# Reading a nanobody interface, side chain by side chain

The starting design was a nanobody that sat mainly against the strands of its target, a DUF6878 domain-containing protein from Sphingorhabdus. All structures and binding changes were computed, not measured in the lab.

Target sequence: MNDFSQLAANYLAGQAERSAIADQEIVAMKAVLLPQLAAHGILTVEIRFDGYGDSGAIEEISFFGANGKVMECPDVDVACKGKDAVKLASLLEDFAYEALERHHGGWEINEGAFGELLIDVADASFQLDCNLRFISHDSHSTEL

Starting nanobody: EVQLVESGGGLVQAGGSLRLSCVASGITFSTGLSAWYRQPPGNERDWVATIFSDKPRYADSVKGRFTVSRDNAKNTLYLQMNSLEPEDTATYYCWDNRNKIWGQGTLVTVSS

The two are predicted to dock like this:
Amino acid sequence: MNDFSQLAANYLAGQAERSAIADQEIVAMKAVLLPQLAAHGILTVEIRFDGYGDSGAIEEISFFGANGKVMECPDVDVACKGKDAVKLASLLEDFAYEALERHHGGWEINEGAFGELLIDVADASFQLDCNLRFISHDSHSTEL
Amino acid sequence: EVQLVESGGGLVQAGGSLRLSCVASGITFSTGLSAWYRQPPGNERDWVATIFSDKPRYADSVKGRFTVSRDNAKNTLYLQMNSLEPEDTATYYCWDNRNKIWGQGTLVTVSS
Repeated sequence: MNDFSQLAANYLAGQAERSAIADQEIVAMKAVLLPQLAAHGILTVEIRFDGYGDSGAIEEISFFGANGKVMECPDVDVACKGKDAVKLASLLEDFAYEALERHHGGWEINEGAFGELLIDVADASFQLDCNLRFISHDSHSTEL
Repeated sequence: EVQLVESGGGLVQAGGSLRLSCVASGITFSTGLSAWYRQPPGNERDWVATIFSDKPRYADSVKGRFTVSRDNAKNTLYLQMNSLEPEDTATYYCWDNRNKIWGQGTLVTVSS
């Protein structure tokens, strides 16, 4: 009787497929994001997130150009293959959420996590820096 | 109190070196963008250097002479300034993008 072995095998196969799809979507988003950012003179992007309690959000997206110049987000429509166009800012948010779900699922609940997603456009580098929170305690005893 | 405090400025002769420090308290530096700016007397604040995910970038006027680094264990951003020129005379400011905060500045005077 190997019903439990078959359930475990089915779960692992399903998880591998979902991971592969997520990785493909991440690659597809990068392929759209990088040329658009470069075309608008953006060298680096910092996407700040914070998840706590029962919610999480992208708190801010910062853009930097040459010579340390703070840049505005380009107001342009972009589209991944086979998908409707969205604003570049929305695709950046979608990318951050997808990366967080892929690598740190549950970042938004309980003690949660905070951090940044860092994009270096010239290097085509995407770095997710995630800081997981946890509860600790100090014990005290006082004689009354 | 959340603050960035620069130190290490002073008077130095042309060709000399100084190392500036920016210590964060009440906050920590991230791996995101931190930067040095400078404000020459009577002029606007100019960008000097940025560090982003351990990758430094420099203004053309300081490239090869200045080195930016960040030691997150010591919660400190550094600027090593070599081969100083009188044109480097300015108040130098530390900036951290995550916390959106400036330091109060440290004066560097380079005499000819």

Numbering runs sequentially along each chain, without an antibody scheme. The binder's F52 rested on target T44, V45, L118 and I119, while its framework Y37 and W47 lay against target G68. Binder K55, R57, R98 and K100 formed salt bridges with the target's acidic side chains. Each candidate was made from the best design so far, called the parent.

## 1. G32->V and K55->Y

Following G32->V in CDR1 and K55->Y in CDR2, the nanobody was predicted to bind far less tightly. No reliable pose emerged. Valine may have crowded target E46 and L118, which glycine only grazed, and tyrosine lacked the charge that had paired K55 with target D120 and D123.

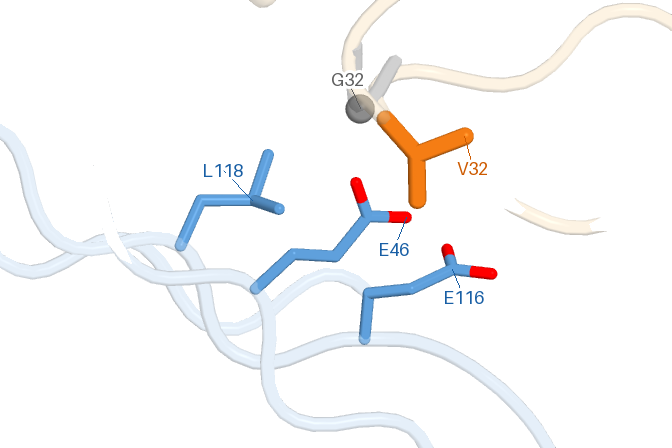
G32->V is overlaid on the parent's pose, with the old residue gray, the new orange, and target E46, E116 and L118 blue. Only one of the repeated predictions is pictured each time, with dashes for its possible hydrogen bonds; a bond that most other predictions lack is treated as absent in the text.

## 2. R57->K and R98->F

In simulations, the candidate with R57->K in CDR2 and R98->F in CDR3 bound about as favorably as the parent, which was retained. Their salt bridges to target D120 and E116 disappeared. Phenylalanine's packing against target R48, G115 and E116, plus new CDR1 hydrogen bonds to E116, may have compensated.

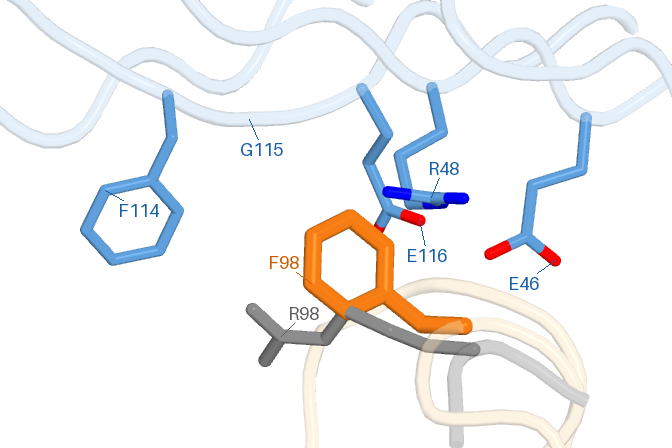
R98->F is shown with target R48, G115 and E116.

## 3. T31->I and R57->Q

T31->I in CDR1 with R57->Q was likely a setback. Isoleucine traded a hydrogen bond to target D129 for packing against L118, Q127 and D129. Glutamine lost the bridge to target D120 and merely brushed L43 and T44. Either polar loss could have mattered.

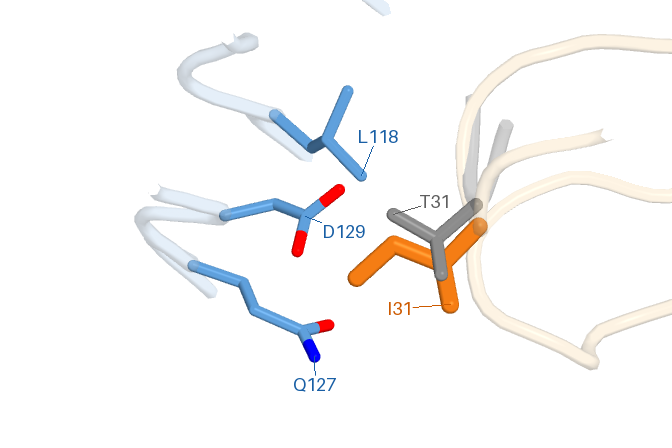
T31->I appears with target L118, Q127 and D129.

## 4. F52->R and N97->Q

With F52->R in CDR2 and N97->Q in CDR3, predicted affinity fell sharply, and the pose was uncertain. Charged arginine probably suited phenylalanine's largely hydrophobic patch poorly. The longer glutamine may also have disrupted N97's hydrogen bonds to target E46 and S62.

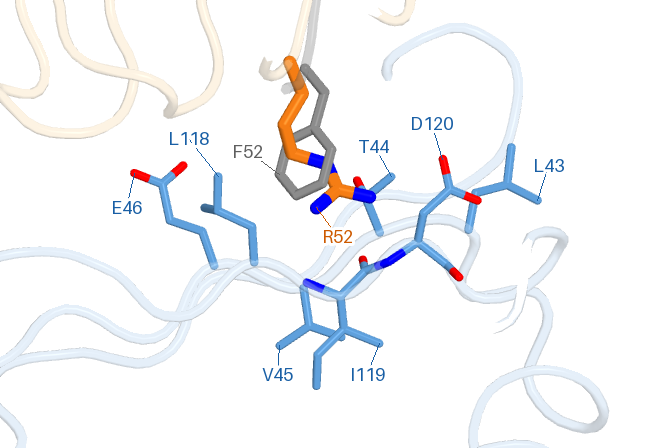
F52->R is overlaid on the parent's pose beside target T44, V45, L118 and I119.

## 5. L33->Y and S34->T

After L33->Y and S34->T in CDR1, the nanobody was expected to bind more tightly, and it became the parent. Tyrosine kept leucine's backbone hydrogen bond to target E46 and its packing against F64. Position 34 made no lasting contact before or after. Aromatic pairing with F64 may have helped, but neither replacement was tested alone.

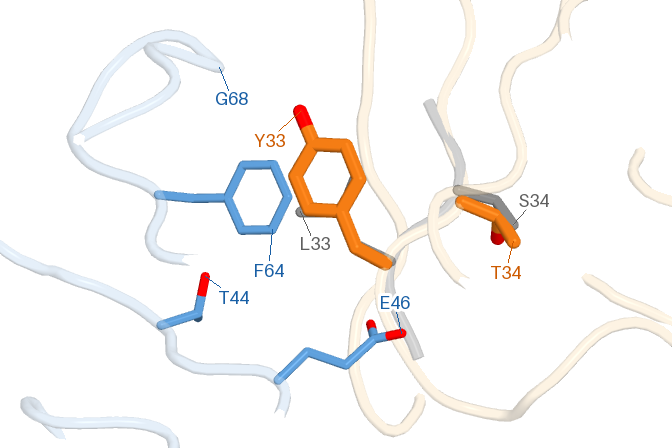
L33->Y and S34->T are shown with target E46 and F64.

## 6. G32->I and R57->L

Modelled with G32->I and R57->L, the candidate bound far less favorably than the parent and could not be placed reliably. Isoleucine added bulk where glycine had skirted target E46 and L118. Leucine could not reproduce the salt bridge to target D120 made by arginine, which had also leaned on L43.

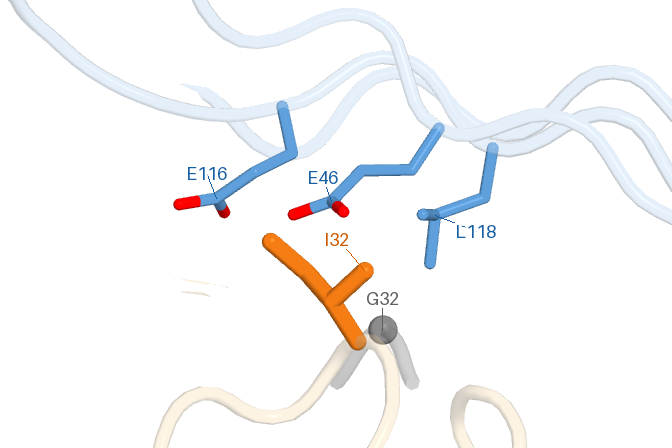
G32->I appears with target E46, E116 and L118.

## 7. R98->W and K100->N

R98->W with K100->N, both in CDR3, was likely a wash, so neither was kept. The salt bridges to target E116 and E60 vanished, as did K100's hydrogen bond to target S62. Perhaps offsetting this, tryptophan lay against target R48, G115 and E116 with a backbone hydrogen bond to R48, and binder S30 and T31 gained hydrogen bonds to E116.

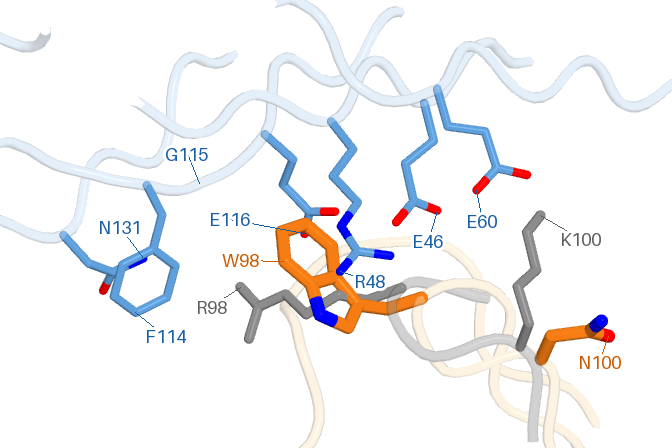
R98->W and K100->N are shown with target R48, E60 and E116.

## 8. Y33->V and R57->K

For Y33->V with R57->K, computed affinity dropped steeply. Valine still touched target F64 and lysine still bridged to D120, so the contacts explained little. Losing the aromatic ring may have mattered, as may the lost packing of binder R57 and R98 against target L43 and E116, respectively.

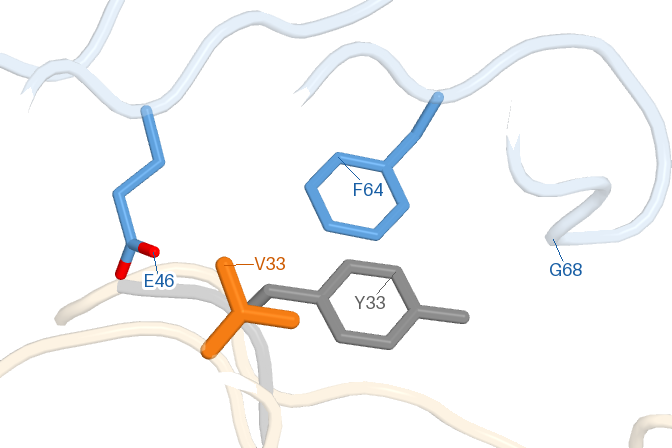
Y33->V appears with target E46, F64 and G68.

## 9. T31->N and D54->T

Following T31->N in CDR1 and D54->T in CDR2, binding was predicted to tighten, and both were carried forward. Asparagine preserved the hydrogen bond to target D129, and neither residue at 54 held a steady contact, leaving the gain unexplained. Removing a negative charge may have eased repulsion from this acidic surface.

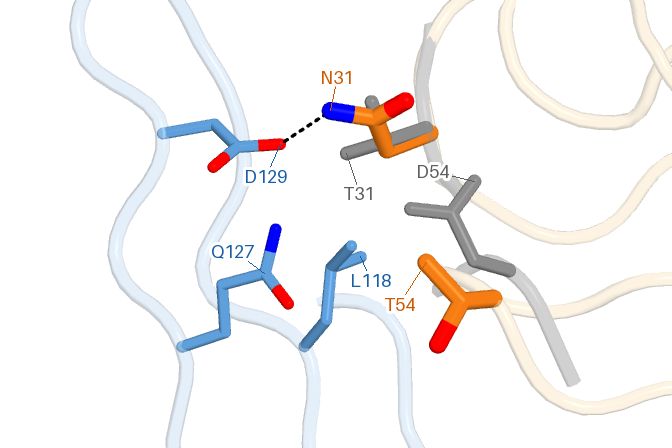
T31->N and D54->T are shown with target L118, Q127 and D129.

## 10. N31->T and Y33->L

In simulations, the candidate carrying N31->T and Y33->L bound much less favorably than the parent, although contacts with target D129, E46 and F64 persisted. Because these reversions left binder T34 and T54 in place, the result suggested that N31, Y33 or both contributed in ways the contacts did not reveal.

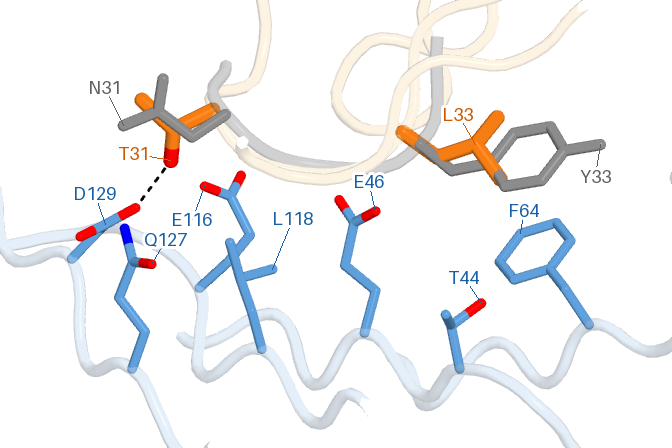
N31->T and Y33->L appear with target E46, F64 and D129.

## 11. Y33->F and R57->V

Y33->F with R57->V was likely a major setback. Phenylalanine retained tyrosine's contacts with target E46 and F64, whereas valine lost arginine's hold on target L43 and D120. That made position 57 the more obvious suspect, though the missing tyrosine hydroxyl could also have counted.

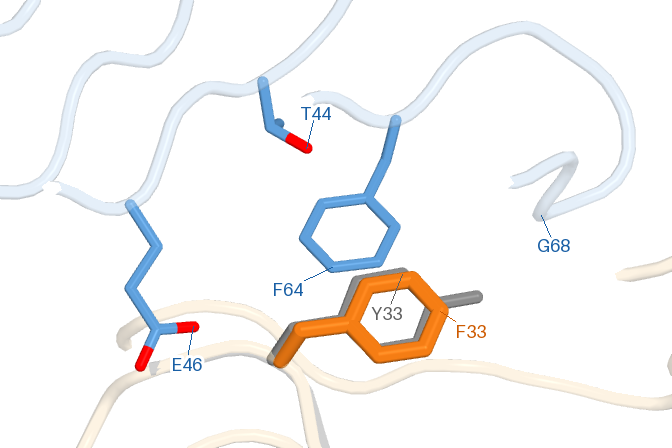
Y33->F is shown with target T44, E46 and F64.

## 12. N31->R and G32->T

With N31->R and G32->T, predicted affinity fell far below the parent's, and no dependable pose was found. Arginine may have been too long to replace asparagine at target D129, or branched threonine too bulky for glycine's place beside target E46 and L118.

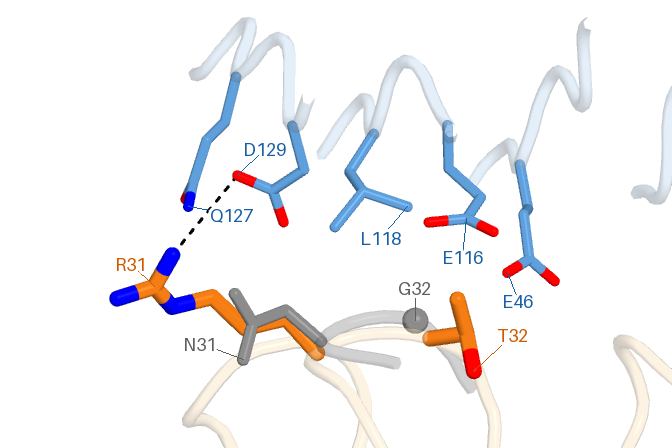
N31->R and G32->T appear with target E46, L118 and D129.

## 13. G32->N and Y33->F

After G32->N and Y33->F, the nanobody was expected to bind much more weakly. Asparagine only skimmed target E46, E116 and L118, and phenylalanine kept tyrosine's contacts, but binder F52 lost touch with target V45. Replacing flexible glycine may have strained the loop, while the hydroxyl's role remained unresolved.

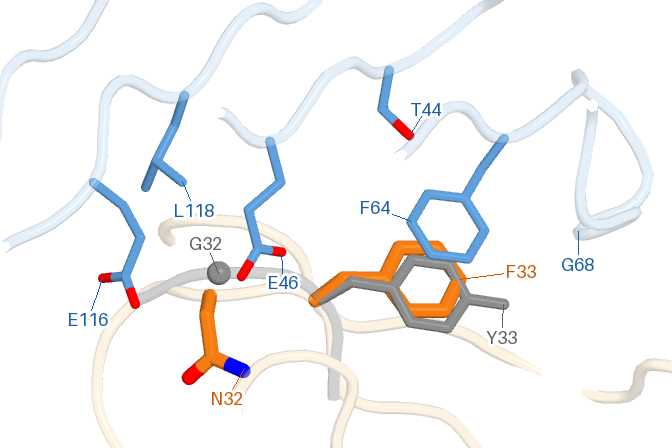
G32->N and Y33->F are shown with target E46, F64 and L118.

## 14. Y33->G and K100->R

Modelled with Y33->G and K100->R, the candidate bound far less favorably. Glycine kept the backbone hydrogen bond to target E46 but offered no side chain to F64. Arginine still bridged to target E60, yet lost the bond to S62 and approached the like-charged R48. The pose shifted, and binder F52 parted from target V45 and I119.

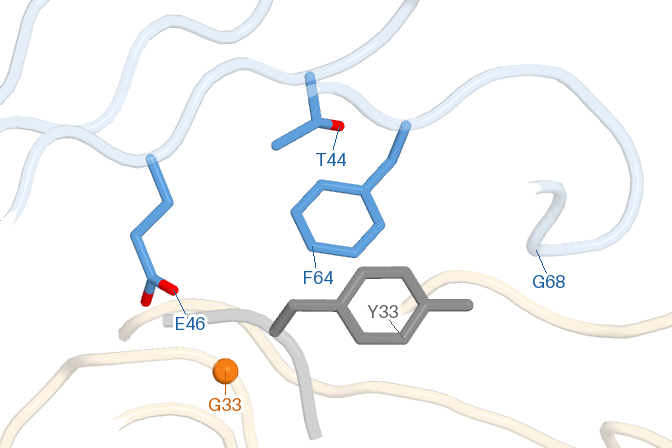
Y33->G appears with target T44, E46 and F64.

## 15. R57->K and N97->L

R57->K with N97->L was likely a large step backward. Lysine scarcely reached target D120, arginine's former partner. Leucine rested against target E46 and F64, but both it and binder K100 lacked the earlier hydrogen bonds to target S62, suggesting that nonpolar packing was a poor exchange here.

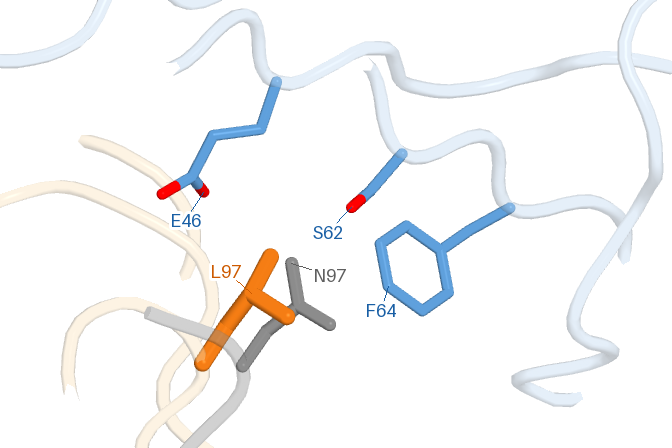
N97->L is shown with target E46, S62 and F64.

## What this target wants from a binder

The best design was candidate 9, carrying T31->N, L33->Y, S34->T and D54->T. It was predicted to bind far better than the start, with a confidently modelled interface.

Final nanobody: EVQLVESGGGLVQAGGSLRLSCVASGITFSNGYTAWYRQPPGNERDWVATIFSTKPRYADSVKGRFTVSRDNAKNTLYLQMNSLEPEDTATYYCWDNRNKIWGQGTLVTVSS

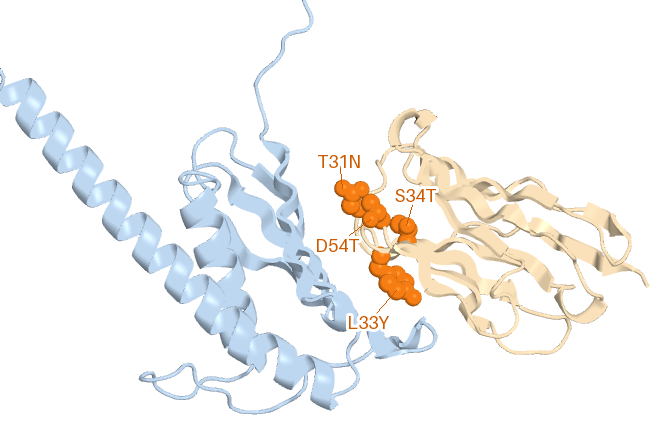
The final complex shows the target pale blue, the binder pale orange, and side chains changed from the start as orange spheres.

The predictions favored aromatic packing, with binder F52 on the target's V45, L118 and I119 patch and binder Y33 against target F64. They also favored small polar side chains, with binder N31, S53 and N97 hydrogen-bonding to target D129, Q127 and S62, respectively. Positive binder residues K55, R57, R98 and K100 matched target D123, D120, E116 and E60 in turn. Candidates with an aromatic residue at 98 tolerated losing some of those bridges but gained nothing overall.

Since replacements came in pairs, individual lessons remained inferences. On the binder, the predictions argued against enlarging G32, replacing Y33, putting charge at 52, making 97 nonpolar, or giving up R57 without compensating contacts.